User: The target is dTTP/UTP pyrophosphatase from a Saprospirales bacterium, and I want to learn what makes a small binder better against it. These are the starting sequences.
Target: MSRLSFPPILLASASPRRAELLTKAGFTFRQIVPMVEEQWPQEMEAEEIPEYLAGLKAEAVEASMLPGEFILTADSIVVLDGEVIGKPKDDKEAKSFLRKLSGRQHQVITGVCILSETHQSLGSETAHVTMDKLHEEEIDFYIKNYQPLDKAGAYGIQEWLGLCRVSEISGSYSNIMGLPMHLVYEMIKSLQNSDEEE
Starting binder: MSEEDEESEEEARRTRRERRILKLLYRMYRRVIRAAVEEGDVELLKEFLEYVKEEQERFEDEEVRKQAEKIIKNLERLIRKLEQ

In silico complex, binder last:
């Protein structure tokens, strides 16, 4: 065996971070945006939400799958003391979220769904992120210059805030960026071998 | 065909069948959850939970069993919260 062989991926995500991670991992993929309302039952535990939403997204784009493709979807949430911190609606809410995260530890939970013609696999990973106490001028600087409205928790780990004000990470960095690549790699290898027998 | 080859092909066919059933279970899971929570129908969740448990007992593939167990655990947690 002289090289790795992976199926073509249909990445159903608008996230440039997820696309970047797949590119760096050497996957060939095309990208579409799933049209799914990101809602879940109020009673669902926070740890279960990302897998559920990833599954909904995969199901929503299943008809777009080409022969031999694996659909890959993901969903990431930020959890602080059991509460989900979503994407802020505007700069004011982004500032409120960053004040909540300031000086505390939060979780980033990413759920993954991989769907082939014959099988579905779901998985998730949790990382813990310790954030320093943030000054108001740091919050204002970050929001103004990075416009983090498209990110759960109002920040990206790869941006100024993650570089300068996150003191500790426990878990996978790629998970925090939005796609746990170790888990994704293992899931794809497992499904690829089984589908080739068909 | 040797006996070893026959057993290998039978195992592969069983695994593919179980994976297709699991895919259907996940589709049903998402639909049942939305319907049951929107209408407050905890009994629908309990009925589906029992169905998944029965299917899981028939699964032999380790990964398929693991995924079915996730469905079971998630349903059990959701049912407990809804009954509180």
């Amino acid at each position: 065996m002289s090289r790795l062989s992976f199926p073509p991926i249909l990445l159903a995500s608008a996230s440039p971070r997820r696309a970047e991670l797949l590119t760096k991992a050497g996957f060939t993929f095309r990208q579409i945006v799933p049209m799914v309302e990101e809602q879940w039952p109020q009673e669902m535990e926070a740890e279960e939400i990302p897998e559920y939403l990833a599954g909904l997204k995969a199901e929503a784009v299943e008809a777009s799958m080409l022969p031999g493709e694996f659909i890959l979807t993901a969903d990431s949430i930020v959890v602080l003391d059991g509460e989900v911190i979503g994407k802020p609606k505007d700069d004011k809410e982004a500032k409120s979220f960053l004040r909540k995260l300031s000086g505390r530890q939060h979780q980033v939970i990413t759920g993954v769904c991989i769907l082939s013609e014959t099988h579905q696999s779901l998985g998730s990973e949790t990382a813990h992120v310790t954030m320093d106490k943030l000054h108001e001028e740091e919050i204002d600087f970050y929001i103004k210059n990075y416009q983090p409205l498209d990110k759960a928790g109002a920040y990206g780990i790869q941006e100024w805030l993650g570089l300068c004000r996150v003191s500790e990470i426990s878990g996978s960095y790629s998970n925090i960026m939005g796609l746990p690549m170790h888990l994704v790699y293992e899931m794809i290898k497992s499904l690829q071998n089984s589908d080739e027998e068909e | 065909m040797s006996e070893e080859d026959e057993e290998s092909e039978e195992e592969a066919r069983r695994t593919r069948r179980e994976r297709r059933i699991l895919k259907l279970l996940y589709r049903m899971y998402r639909r049942v959850i939305r319907a049951a929570v929107e209408e407050g129908d905890v009994e629908l969740l309990k009925e589906f939970l029992e169905y998944v448990k029965e299917e899981q007992e028939r699964f032999e593939d380790e990964e398929v069993r693991k995924q079915a167990e996730k469905i079971i655990k998630n349903l059990e947690r959701l049912i407990r919260k809804l009954e509180q």
What is this protein, and where does the binder sit?

Reply: It is an enzyme that breaks down the nucleotides dTTP and UTP; the sequence shown may be one domain of it. The structures and the binding changes are all computed, judged by how well a structure prediction model rates each variant's interface, and nothing here is measured. The modelled site has three parts: a loop around target Q39 to E45, a helical stretch from target E48 to E62, and a strand region from target L115 to G123. It is rich in glutamates, with greasy or aromatic spots at target P41, Y52, L56, L115 and L122. The binder, 84 residues long, lays helix 1 and helix 3 against it. Its K23, R27, R30 and R31 pair with target E59 or E62, while K70, R77 and K81 pair with target E51, E48 and E45.

User: Start with K23, in the middle of helix 1. Is K23R worth synthesizing if I want tighter predicted binding?

Reply: No, it is predicted to bind worse, so K23 stays. In the starting design, K23 forms a salt bridge with target E62, hydrogen-bonds to the backbone of target S116 and E117, and packs against target L115, H119 and Q120. R23 keeps the salt bridge, the backbone bonds and the L115 contact, but loses its packing on H119 and Q120. The positive charge is the same, so the likely problem is that the larger arginine head fits less snugly here.

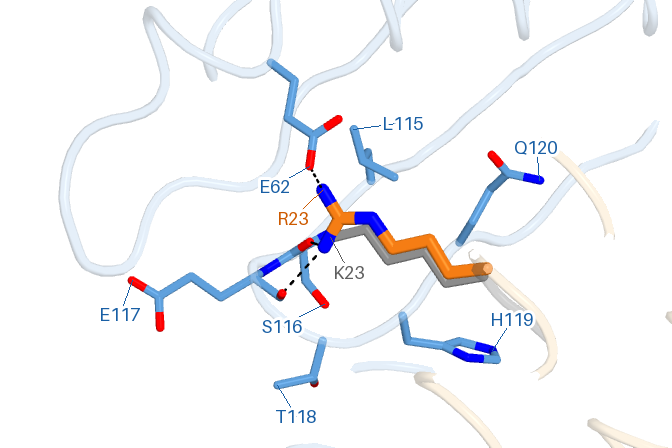
Close-up of K23R, with the old side chain in gray, the new one in orange and target residues E62, L115, S116, E117, T118, H119 and Q120 in blue. These views use one predicted model apiece and draw its polar contacts as dashes; the text counts only contacts that most of the models share.

User: Next, R34F/N74I, one edit on helix 1 and one on helix 3. Can I order it without worrying about losing binding?

Reply: Yes, binding is expected to improve, and this double variant becomes the best design so far. R34 makes only a glancing contact with target Y52, whereas F34 packs against target Q39, W40 and P41. N74 already rests on target E48, and I74 does the same. An aromatic ring plausibly suits the W40 and P41 surface better than a charged chain does, but the edits arrive together, so neither can claim the gain.

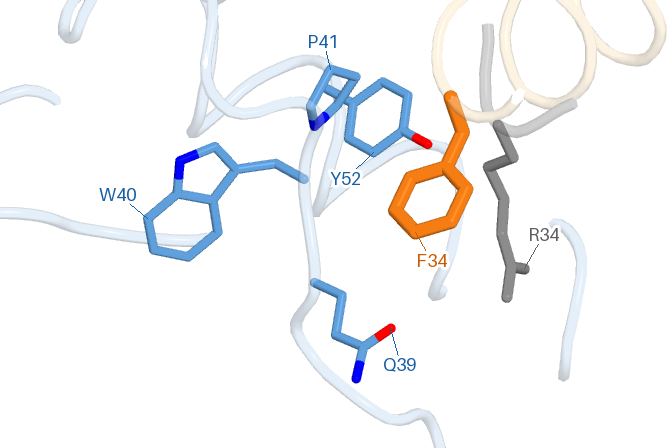
Close-up of R34F, with target residues Q39, W40, P41 and Y52.

User: Could I33V/F34S, two neighbors on helix 1, boost binding to the target?

Reply: No, binding likely stays level, and the best design so far is unchanged. I33 packs on target P41, M44 and Y52, while the shorter V33 keeps only P41. S34 gives up most of what F34 touches, leaving slight contact with target P41 and Y52. Binder Y29 now packs on target Y52, which may make up for some of the loss. The result also cautions against treating F34 as indispensable.

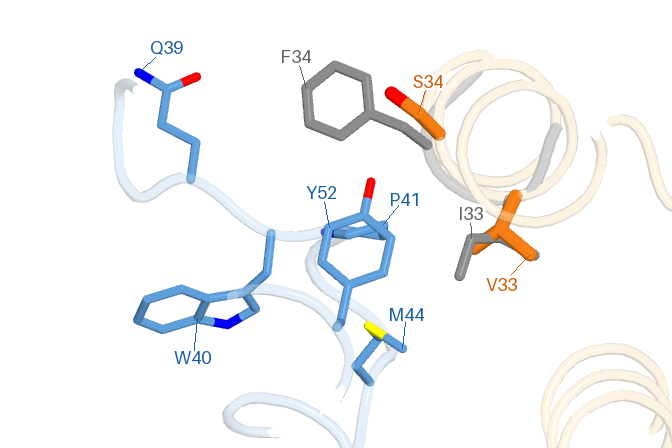
Close-up of I33V/F34S, with target residues Q39, W40, P41, M44 and Y52.

User: Does M1S, at the loose start of the chain, retain less affinity than the best design so far?

Reply: No, it is predicted to retain the same, so M1 stays. Neither M1 nor S1 has a lasting contact with the target. A swap out there has little to act on, which fits the flat result.

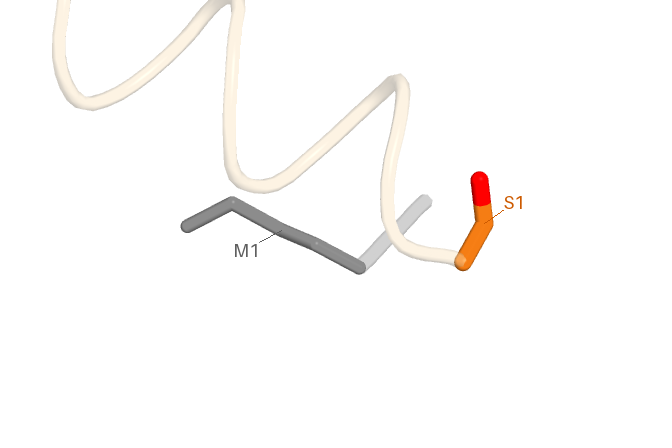
Close-up of M1S, with the old binder laid onto the new pose and no target residue close enough to be drawn.

User: Does Y26Q, on helix 1, help or hurt?

Reply: Neither, according to the prediction, and Y26 is kept. Y26 packs on target Q120 and L122. Q26 loses L122 but still packs on Q120 and adds a hydrogen bond to it. That polar contact may offset the lost greasy one.

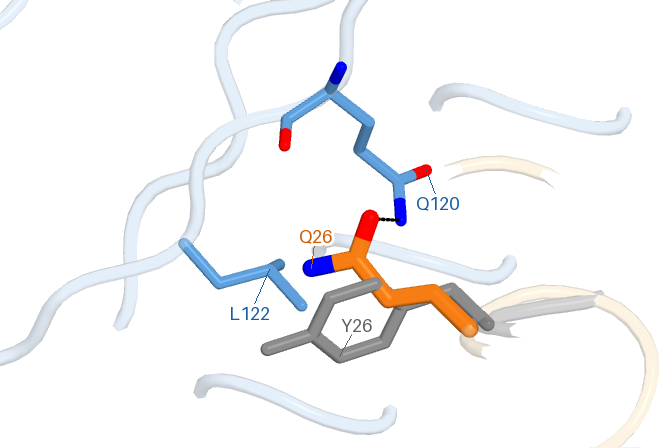
Close-up of Y26Q, with target residues Q120 and L122.

User: Is I33G/E63K, on helices 1 and 3, better, worse or the same as the best design so far?

Reply: Much worse, by the prediction, so neither edit is carried forward. I33 packs on target P41, M44 and Y52, and G33, with no side chain, holds none of them. E63 merely grazes target S121, and K63 merely grazes target S190. Salt bridges from binder R19 to target D195 and from binder K81 to target E43 disappear as well. The emptied spot at 33 is the likelier cause, though the pair is never separated.

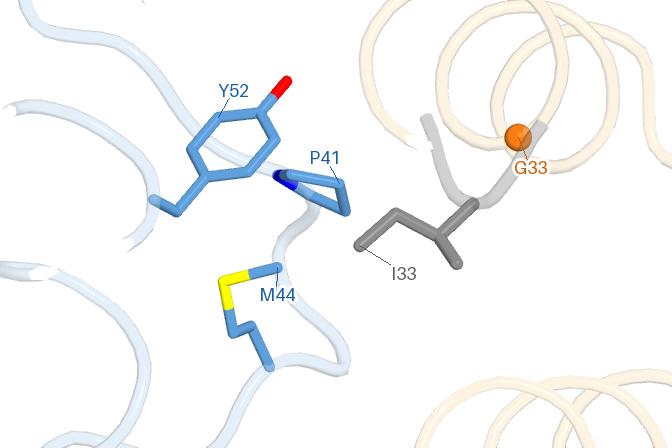
Close-up of I33G, with target residues P41, M44 and Y52.

User: Is R30L, also on helix 1, worth synthesizing for tighter predicted binding?

Reply: Yes, likely worth it: it is predicted to bind better and becomes the best design so far, now carrying F34, I74 and L30. R30 packs on target Y52, G55 and L56, with a salt bridge to target E59 and a hydrogen bond to target Q120. L30 gives up both polar links, yet keeps the packing and adds contact with E59. Leucine probably suits the greasy Y52 and L56 patch better, and that seems to outweigh the lost charge pairing.

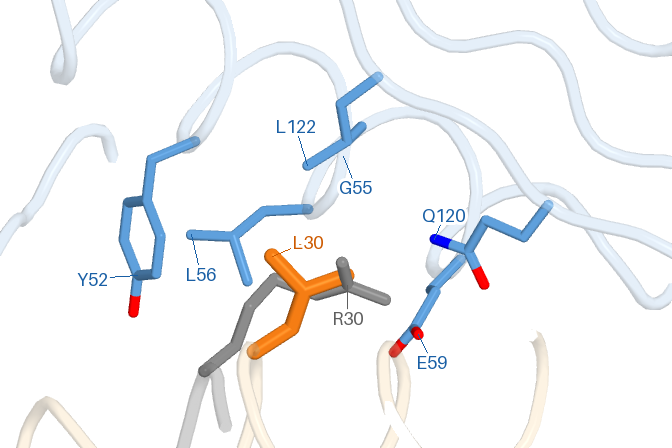
Close-up of R30L, with target residues Y52, G55, L56, E59, Q120 and L122.

User: Can I order E4M/V64K, one edit on each of helices 1 and 3, without losing binding?

Reply: No, binding likely drops, and E4 and V64 stay. None of the four side chains, old or new, holds on to the target. The changes show up elsewhere: binder K23 loses target L115, V37 loses target E43, and Q67 loses target S121. The contacts don't say why edits at these two positions would cause that, or which one matters.

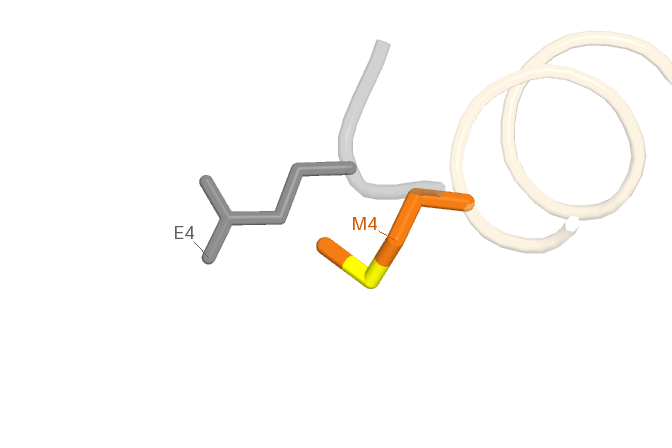
Close-up of E4M, with no target residue close enough to be drawn.

User: Could E43A, in the binder's helix 2, boost binding?

Reply: No, binding likely stays level, and the best design so far keeps its E43. This is the binder's own E43, not the target residue of the same number, and it has no lasting contact with the target before or after the edit. Helix 2 sits away from the interface, which fits the lack of effect.

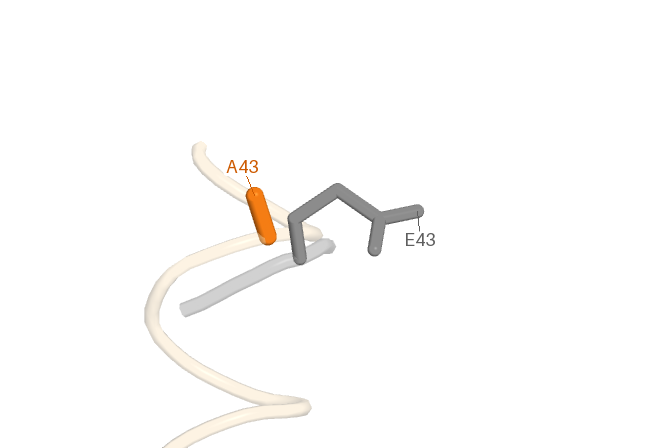
Close-up of E43A, with no target residue close enough to be drawn.

User: Does A12K, early in helix 1, retain less affinity than the best design so far?

Reply: No, the prediction has it retaining the same, so A12 stays. A12 touches nothing on the target, while K12 forms a salt bridge with target E197, near the target's chain end. The charges match, but one extra pairing at the edge of the site seems to add little.

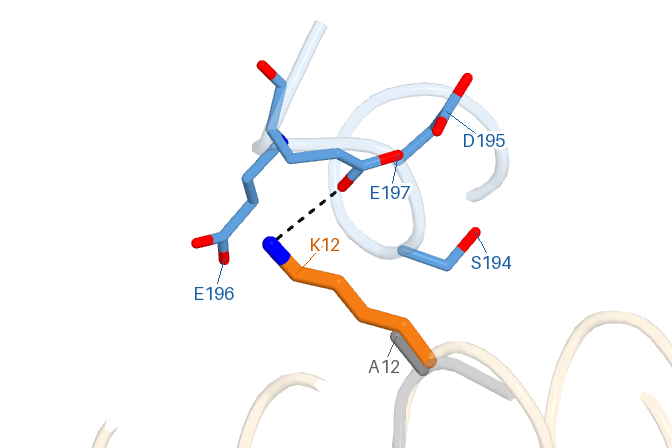
Close-up of A12K, with target residues S194, D195, E196 and E197.

User: Back to position 26: does Y26D help or hurt?

Reply: It hurts, and the predicted loss is large, so Y26 remains. D26 keeps packing on target Q120 and hydrogen-bonds to it, but loses target L122. Q26 has that same contact pattern and is predicted to be neutral, so losing L122 can't be the whole story. The likely difference is aspartate's negative charge, a poor match for a surface this rich in glutamates.

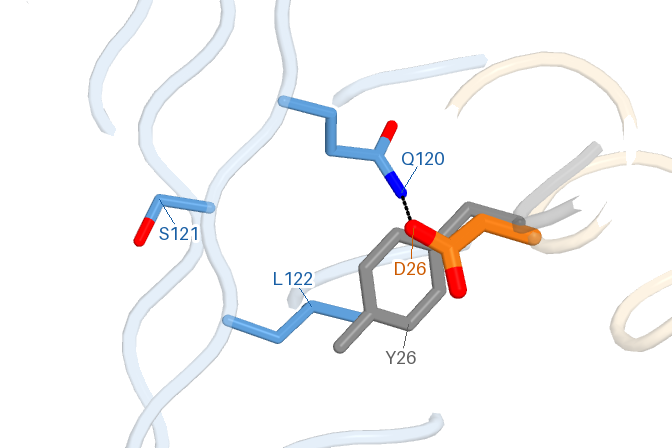
Close-up of Y26D, with target residues Q120, S121 and L122.

User: With L30 now in place, is M1S better, worse or the same as the best design so far?

Reply: The same, by the prediction, and M1 stays. As in the earlier background, neither M1 nor S1 holds on to the target, so there is little for the edit to change.

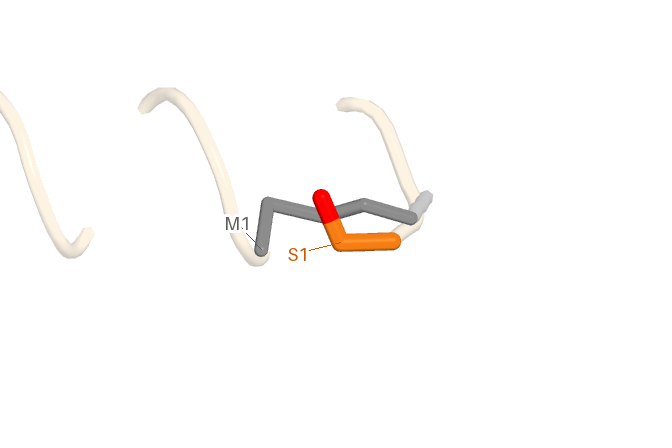
Close-up of M1S, with no target residue close enough to be drawn.

User: Is M1S/S2N, which alters both of the first two residues, worth synthesizing for tighter predicted binding?

Reply: Probably not; predicted binding looks unchanged, and the best design so far stands. S1 and N2 are as free of the target as M1 and S2 are. This end of the chain seems to be a place for neutral changes rather than gains.

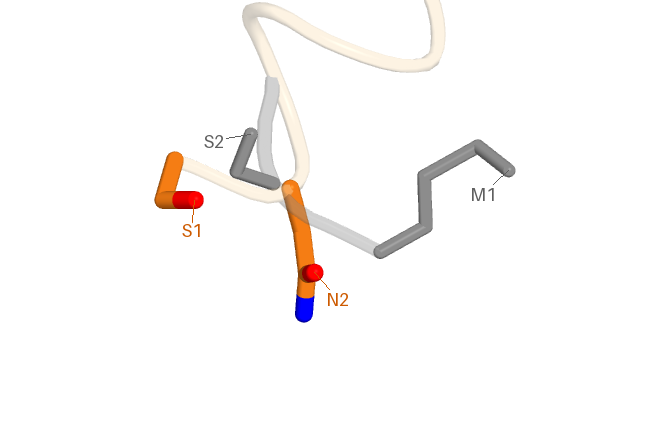
Close-up of M1S/S2N, with the old binder laid onto the new pose and no target residue close enough to be drawn.

User: Can I order R20L/I33V, both on helix 1, without losing binding?

Reply: Yes, binding should hold steady, though with no predicted gain the best design so far doesn't change. R20 packs on target T118 and shares a backbone-to-backbone hydrogen bond with it; L20 keeps the packing only. V33 keeps target P41 but not Y52. Both new side chains still cover part of the old contact, which may be enough.

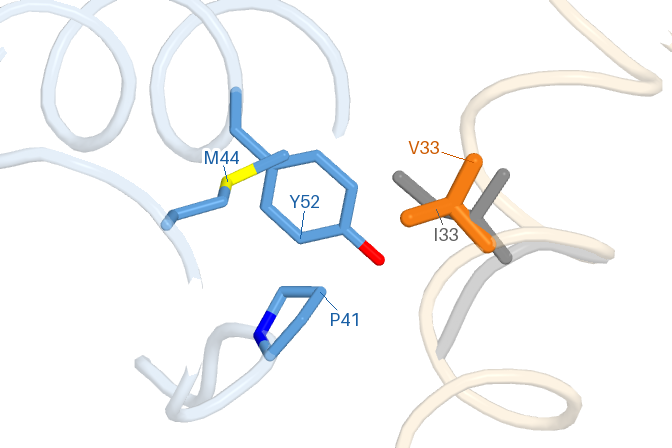
Close-up of I33V from the R20L/I33V variant, with target residues P41, M44 and Y52.

User: And could I33V alone boost binding?

Reply: No, binding likely stays level, so I33 is kept. I33 packs on target P41 and Y52, and this time V33 holds Y52 rather than P41. Valine is only slightly smaller and just as greasy, so it plausibly does much the same job.

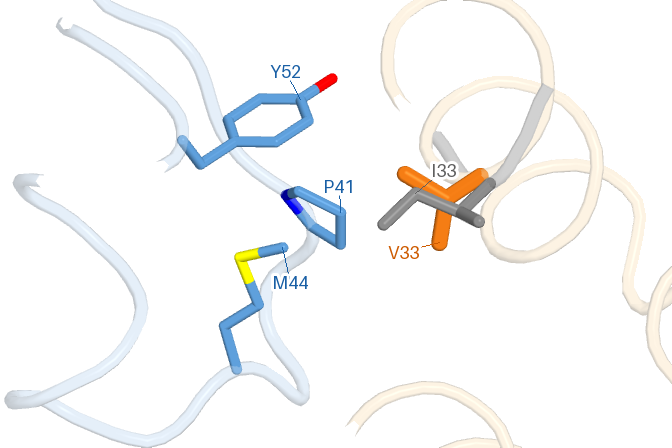
Close-up of I33V, with target residues P41, M44 and Y52.

User: Which design comes out on top, and what does this target want from a binder?

Reply: The best overall is the starting design plus R34F, N74I and R30L, predicted to bind better than the start.
Final binder: MSEEDEESEEEARRTRRERRILKLLYRMYLRVIFAAVEEGDVELLKEFLEYVKEEQERFEDEEVRKQAEKIIKILERLIRKLEQ

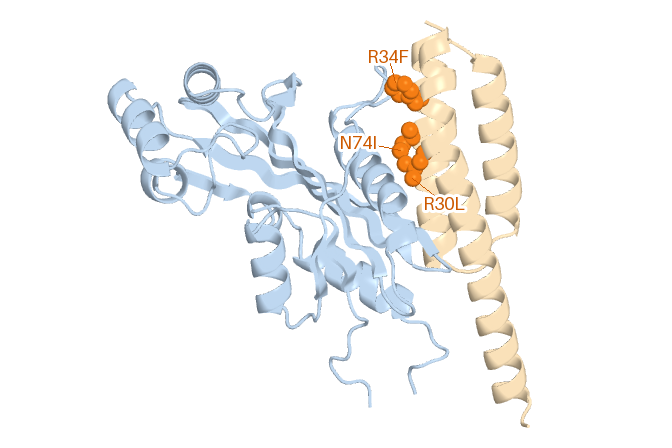
The whole final complex, with the target in pale blue, the binder in pale orange and the side chains that differ from the start as orange spheres.

The predictions favor a greasy center framed by positive charge. On helix 1, position 30 does better with leucine than arginine against target Y52, G55 and L56. Position 33 wants a greasy side chain: isoleucine and valine look equivalent, while glycine appears in a much weaker variant, alongside E63K. Position 23 favors lysine over arginine beside target E62 and the L115 to Q120 strand. Position 26 accepts tyrosine or glutamine, but not aspartate.

F34 and I74 arrive together in a better design, so their shares are unknown, and serine at 34 looks tolerable when paired with I33V. Around this core, binder R27, R31, K70 and R77 pair with target glutamates in the final model. None of them is tested by an edit, but their charge suits the site.

What to avoid is new negative charge facing this acidic surface, and a missing side chain at the greasy center. Edits away from the interface mostly look neutral, yet E4M/V64K is a reminder that they aren't automatically safe.